# Side-chain replacements in a minibinder against a sea cucumber lectin

The target was a lectin from Aspidochirotida: MIRKGGLATIFLIICGLGQLCDAQVEAQCPPHWTFWRRHCYRFINNPRLSWLSAEQYCNRLVPGELPHLVSIDSELENTIVRALVDNLREPSSARRHSWMGYNEIVRERNWVWSDQSRSYYSKWERGQPNNSGVDQDCGGLINSGAWDDLVCSLRLPFTCKM

The starting design was a minibinder of 75 residues: MLEDFLKGEKFFRERLQELIQFYKETSEQLANSGDGKERKELRQELKDIYDGYVIVLKFMIANTERFIEQVKAAQ

Co-folded model of the target and the binder:
């Protein structure tokens, strides 16, 4: 009926070789979300949406939860989010942006996260935010890992976090 | 096709190298810490870095599988 000794040993070895341990980590998030550090993340390459529409899309994506555009609280988290974005894009040397939750929509020069994270971490590209254009009040992650201030009406891919 | 795949692999390898560097730095901090609360936080950070490394490895495997399917479809 049930063999325990050999299967238990094989199960632990397989877990050490990767597959079953990975499934356990992913069970803490809905399908298509990646679990890391008590959060779930999902990159949305389509649809491409304005900052506000992307935020609202995230808000409604999982019934019973309230996902937001991603907040990035550390260099380590920036590395993980960058890898998520790169996994779902075609390989390219082209400069590409994706939305994050950082914005100054309510008050200029007062950058806040849409999920109300109190983090002071930032990784602005040199000279950014430069506030050079009207409506450059929304933050985007560049494929290099740095951040850029962008016109909020641009239609971009985005990452949700919950 | 092959060149684009190799660029993607290089990109993920660079992320793995960054995570390895985070691990080394955090390990050194833990080795030099005597404060119990700090040590607990550093051990959790090491786990978070390891979990991130595993995530990137999964992405590299998926990228390779997608490339293999593209090659098969061209035949």
């Amino acid at each position: 009926m049930i063999r325990k000794g050999g299967l238990a040993t094989i199960f632990l070895i397989i877990c050490g070789l990767g597959q079953l341990c990975d499934a356990q980590v992913e069970a803490q998030c809905p399908p298509h979300w990646t679990f890391w550090r008590r959060h779930c993340y999902r990159f949305i390459n389509n649809p491409r949406l304005s900052w506000l529409s992307a935020e609202q899309y995230c808000n409604r994506l999982v019934p019973g939860e309230l996902p937001h555009l991603v907040s990035i609280d550390s260099e380590l988290e920036n590395t993980i989010v960058r890898a998520l974005v790169d996994n779902l894009r075609e390989p390219s040397s082209a400069r590409r942006h994706s939305w994050m939750g950082y914005n100054e929509i309510v008050r200029e020069r007062n950058w806040v996260w849409s999920d109300q994270s109190r983090s002071y971490y930032s990784k602005w590209e040199r000279g950014q935010p430069n506030n050079s254009g009207v409506d450059q009040d929304c933050g985007g992650l560049i494929n290099s890992g740095a951040w850029d201030d962008l016109v909020c009406s641009l239609r971009l891919p985005f990452t949700c976090k919950m | 096709m092959l060149e684009d795949f190799l660029k993607g692999e290089k990109f993920f390898r660079e992320r793995l190298q960054e995570l390895i560097q985070f691990y080394k730095e955090t390990s050194e901090q833990l080795a030099n810490s005597g404060d119990g609360k700090e040590r607990k936080e550093l051990r959790q950070e090491l786990k978070d870095i390891y979990d991130g490394y595993v995530i990137v490895l999964k992405f590299m495997i998926a990228n390779t599988e997608r490339f293999i399917e593209q090659v098969k479809a061209a035949q």

The site centred on a target helix running through E75 to N87, where nonpolar L76, I80, A83 and L84 lay among polar residues such as T79, R82 and D86. Beside it were a strand carrying T34 and W36, and loops carrying R37 and P91. The binder met this surface with its first and second helices.

All structures and binding outcomes here were computed, and none was measured experimentally. Each round made one replacement in the parent sequence, meaning the best design up to that point.

## Round 1: D4E

My guess from the prediction is that D4E strengthened binding. In the binder's first helix, D4 had rested against target P91. Glutamate kept the negative charge on a longer side chain but made no consistent target contact, while binder L19 gained contact with target I80. A small adjustment in seating may have helped, although the local contacts did not explain the gain. E4 was carried forward.

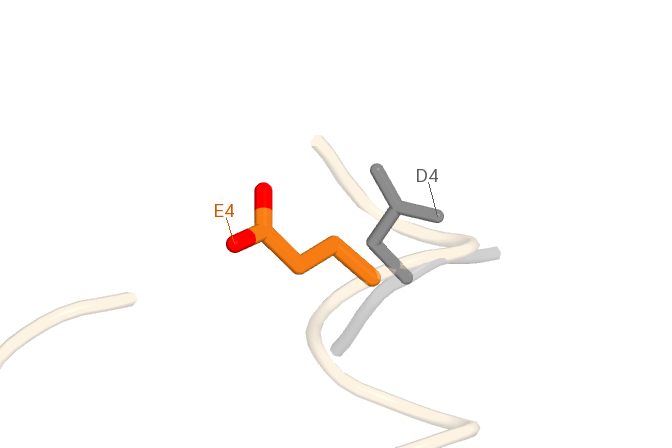
D4E, with the old binder laid onto the new pose and no target residue near enough to draw; close-ups show the old side chain in gray, the new in orange and target residues in blue. In every panel, a dashed line is a polar contact in that particular model; some don't hold up in repeat predictions, and the text doesn't count them.

## Round 2: F11K

Think of F11K as an upgrade to predicted binding. In the parent sequence, this first-helix phenylalanine lay against target R82, A83 and R89, whereas lysine lay against D86. The binder shifted: its F12 reached target D86, its R15 formed a salt bridge with D86, and its E18 hydrogen-bonded to target T79, while its L19 left target I80. A positive side chain plausibly suited the acidic D86, though the benefit may have come from the whole rearrangement. K11 was kept.

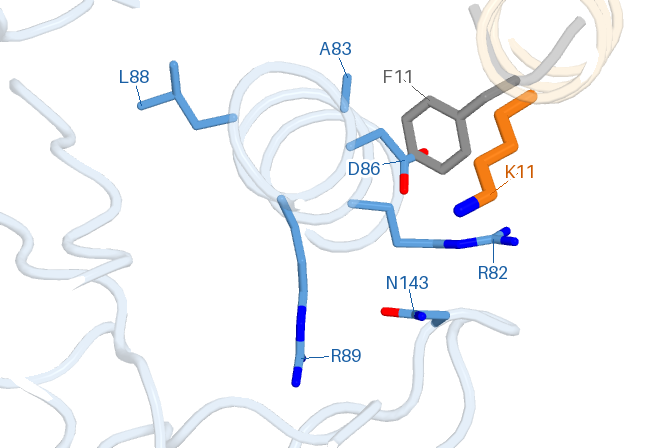
F11K, with target R82, A83, D86, L88, R89 and N143.

## Round 3: V54I

With V54I introduced, the predicted affinity fell sharply. V54, in the binder's second helix, had made no consistent target contact, yet the variant could not be placed reliably on the lectin. The extra carbon might have disturbed the binder's own packing, but the contacts offered no explanation. V54 stayed.

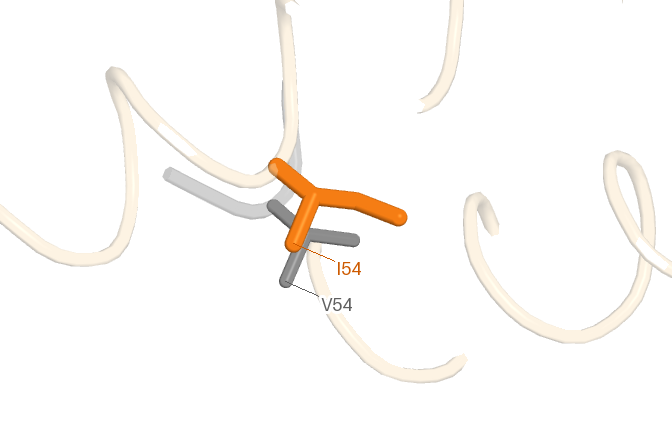
V54I, with no target residue near enough to draw.

## Round 4: G52W

The computed verdict on G52W was that it strongly destabilized binding. G52, in the binder's second helix, had only grazed target W36 and I80, and with tryptophan there was no dependable bound arrangement. Glycine has just a hydrogen for a side chain and lets a helix approach another surface closely, so there was probably no room for an indole ring. G52 was retained.

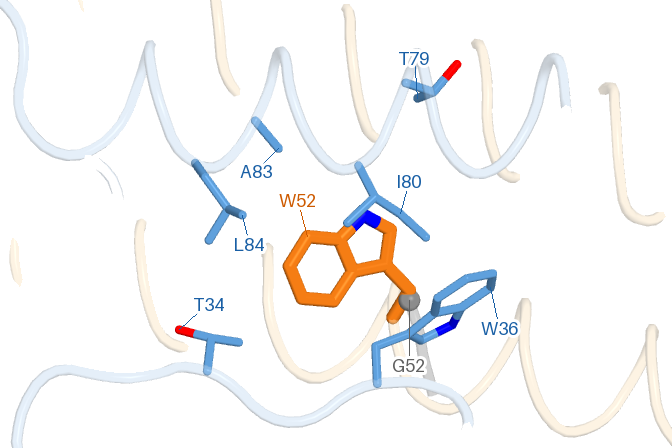
G52W, with target T34, W36, T79, I80, A83 and L84.

## Round 5: L19Y

My reading of the prediction is that L19Y greatly weakened binding. Like leucine, the tyrosine in the first helix touched target T79, and it added a hydrogen bond to the backbone of target I80. Binder F22, E45 and I55 gained contacts too, but E45 lost its salt bridge to target R37. Accommodating the larger ring may have strained the fit, a reminder that added contacts need not improve a design. L19 stayed.

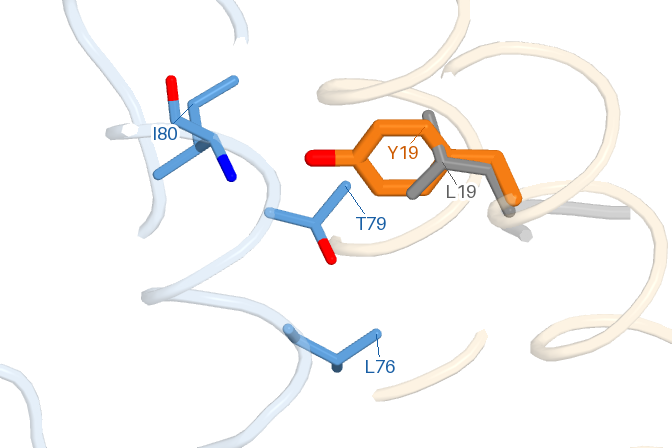
L19Y, with target L76, T79 and I80.

## Round 6: F59S

Think of F59S as a large downgrade to modelled binding. From the binder's second helix, F59 had covered target A83, L84 and N87; serine reached only N87. The small polar group probably left the nonpolar A83 and L84 poorly covered. The parent sequence kept F59.

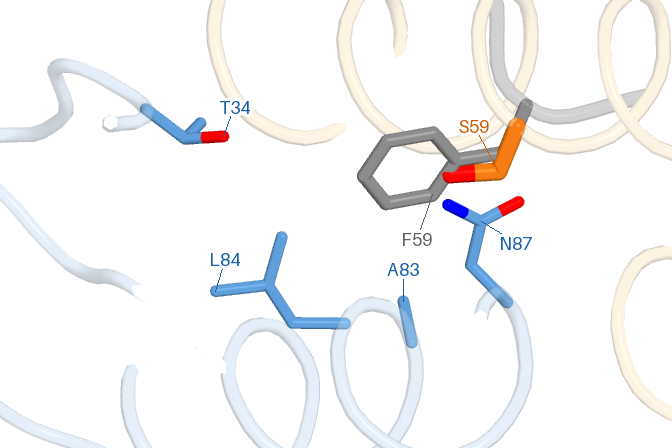
F59S, with target T34, A83, L84 and N87.

## Round 7: F59V

With F59V introduced, the computed affinity dropped steeply. Valine likewise held on to target N87 and lost A83 and L84. The links from binder E18 to target T79 and from binder E45 to target R37 also disappeared, and binder K11 came near the like-charged target R96. Since both serine and nonpolar valine fared badly, the position seemed to need the ring's size and reach as well as hydrophobicity. F59 stayed again.

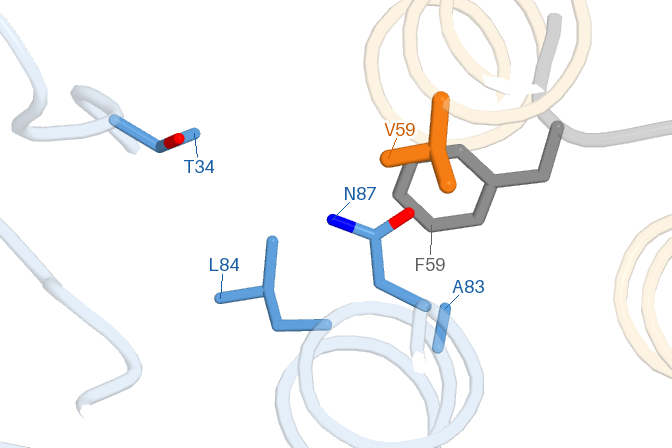
F59V, with target T34, A83, L84 and N87.

## Round 8: F12I

For F12I, the predicted verdict was destabilized binding. The first-helix ring had lain against target D86 and N87, whereas isoleucine made no lasting target contact. Binder F22 gained contact with target T79, and binder E45 lost its bridge to target R37. An aromatic ring can lie along polar side chains, and the shorter, branched isoleucine apparently could not reach them. F12 was retained.

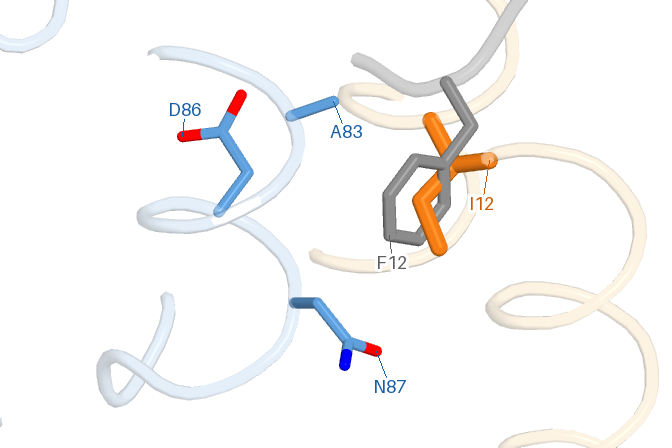
F12I, with target A83, D86 and N87.

## Round 9: V56I

My guess from the modelling is that V56I left binding about unchanged. V56, in the binder's second helix, had only brushed target A83, and isoleucine settled against it more fully. There seemed to be room for the extra carbon but little reward for it, so the parent sequence kept V56.

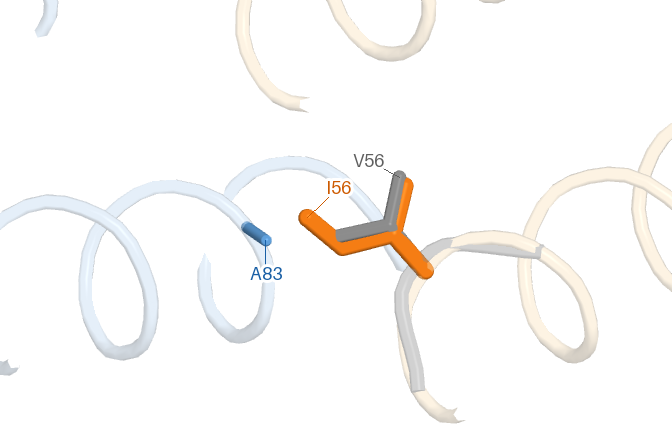
V56I, with target A83 and the old binder laid onto the new pose.

## Round 10: V56L

Think of V56L as a severe downgrade to expected binding. Leucine also made fuller contact with target A83, but binder K11 lost contact with target D86, and binder D48 no longer nestled against target W36. Leucine and isoleucine are the same size, so shape was the likely difference. Valine and isoleucine branch next to the backbone, while leucine branches farther out, where it may have nudged the partners apart. V56 stayed.

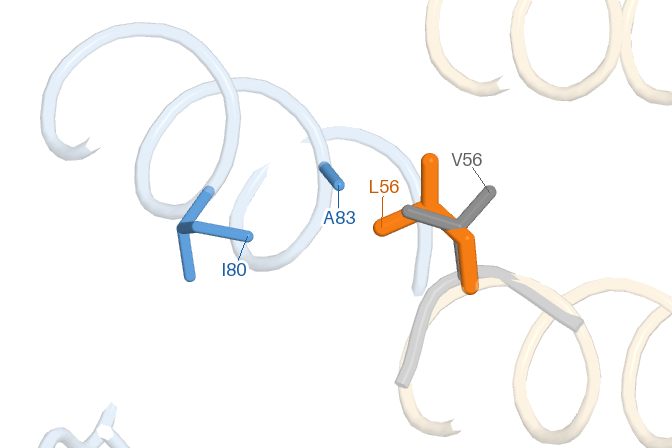
V56L, with target I80 and A83.

## Round 11: E18Y

With E18Y introduced, the modelled affinity fell a long way. In the binder's first helix, E18 had hydrogen-bonded to target T79 and formed a salt bridge with target R82. Tyrosine merely rested against target E75 and T79. Binder K11, F22 and E45 also lost their respective links to target D86, E75 and R37. A neutral ring apparently could not substitute for a well-placed carboxylate, and E18 was retained.

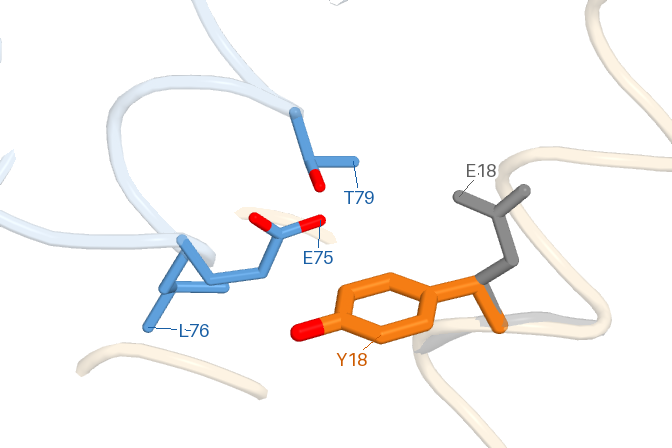
E18Y, with target E75, L76 and T79 and the old binder laid onto the new pose.

## Round 12: G8R

The computed verdict on G8R was that it stabilized binding. G8, in the binder's first helix, had no consistent target contact. Arginine reached across to hydrogen-bond with the backbone of target D86 and R89 and lay against target P91. Its long side chain ends in hydrogen-bond donors suited to backbone carbonyls, which probably explained the gain, though replacing glycine may also have steadied the helix. R8 joined the parent sequence.

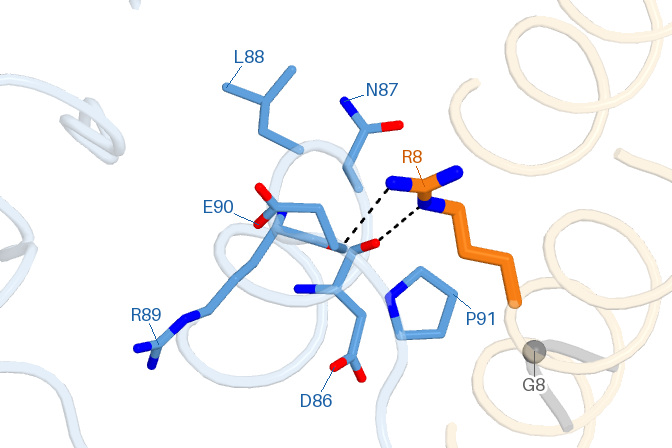
G8R, with target D86, N87, L88, R89, E90 and P91.

## Round 13: E4Y

My reading of the prediction is that E4Y drastically weakened binding. In the current parent sequence, E4 of the first helix touched target P91. With tyrosine, no trustworthy placement of the binder emerged. Aromatic rings often stack well on proline, so that contact did not explain the result, although lost charge or added bulk might have mattered. E4 stayed.

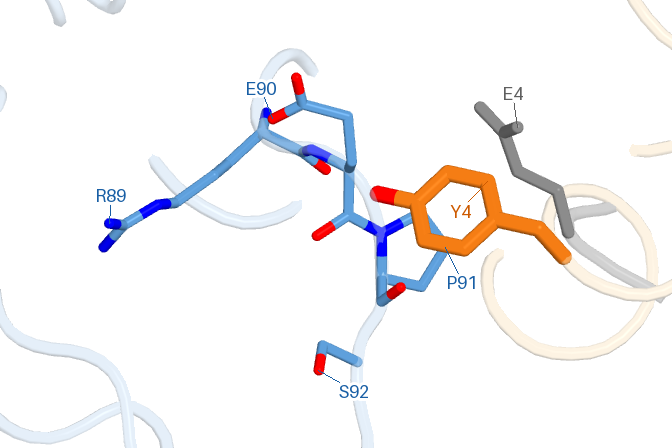
E4Y, with the variant laid onto the earlier design's pose beside target R89, E90, P91 and S92.

## Round 14: F12V

Think of F12V as a major downgrade to predicted binding. Binder F12 had still been lying against target D86 and N87, and the valine variant had no reliable bound position. Together with F12I, this suggested that smaller, branched side chains could not stand in for the ring. F12 was kept.

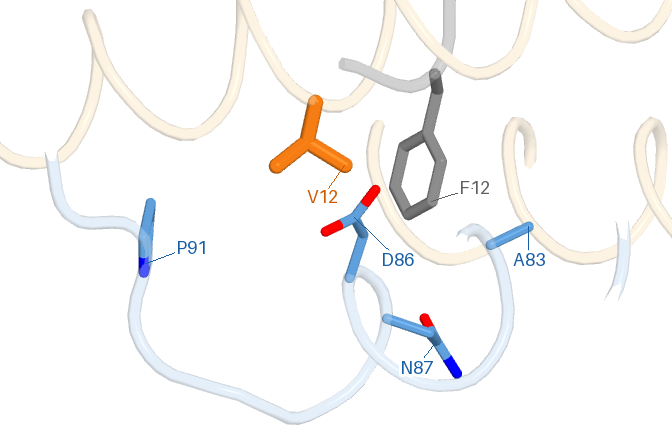
F12V, with the variant laid onto the earlier design's pose beside target A83, D86, N87 and P91.

## Round 15: D48L

With D48L introduced, the predicted affinity held roughly steady. D48, in the binder's second helix, had touched target W36 and R37, with a backbone hydrogen bond to W36 and a salt bridge to R37. Leucine preserved everything except the salt bridge. Either that charge pair contributed little, or nonpolar contact made up for it. The parent sequence kept D48.

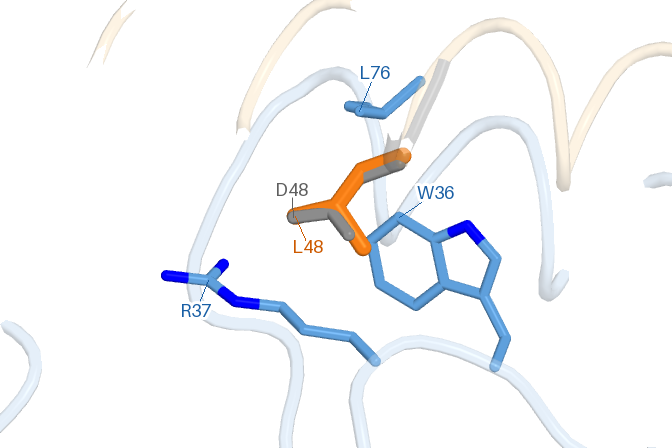
D48L, with target W36, R37 and L76.

## Round 16: F22N

For F22N, the computed verdict was about neutral for binding. The first-helix ring had leaned on target E75 and L76, while asparagine only skimmed L76. Meanwhile, target D86 switched its salt bridge from binder R15 to binder K11. This ring seemed more dispensable than those of binder F12 and F59, but the replacement brought no clear gain and F22 stayed.

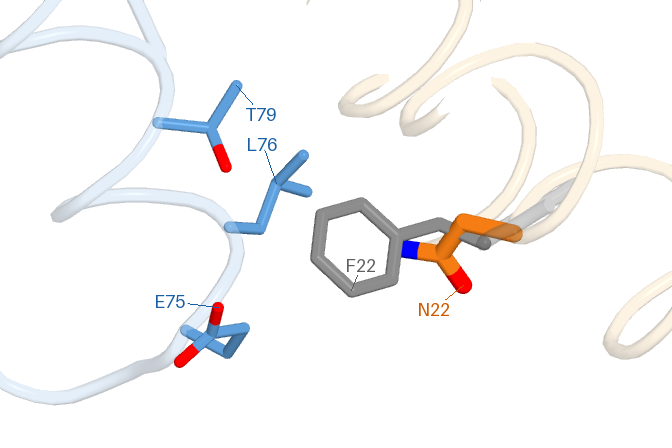
F22N, with target E75, L76 and T79.

## The final design

The best design carried D4E+F11K+G8R. It was predicted to bind far better than the start, with a confidently modelled interface.

Its sequence was: MLEEFLKREKKFRERLQELIQFYKETSEQLANSGDGKERKELRQELKDIYDGYVIVLKFMIANTERFIEQVKAAQ

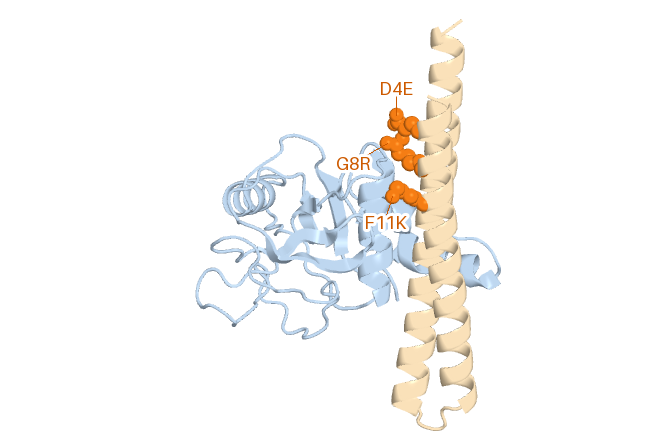
The whole final complex, with the target in pale blue, the binder in pale orange and the side chains that differ from the start as orange spheres.

## What this target wants from a binder

The predictions favored large aromatic side chains at binder positions 59 and 12, with F59 over target A83, L84 and N87, and F12 against target D86 and N87. Every smaller replacement tried there did worse.

Along the binder's first helix, they favored long, charged side chains: R8 reaching the target backbone at D86 and R89, K11 and R15 beside target D86, and E18 engaging target T79 and R82. R15 itself was never varied. Glutamate was preferred at binder position 4, for unclear reasons.

Where the helices met, the predictions favored keeping binder G52, L19, and valine or isoleucine at 56. They argued against tryptophan at 52, tyrosine at 4, 18 or 19, leucine at 56, and even isoleucine at 54, where the original valine had no consistent target contact.

Binder positions 22 and 48 were more forgiving, accepting asparagine and leucine respectively. Binder I49, against target L76, and binder I55, against target T34 and W36, supplied nonpolar contact whose importance went untested.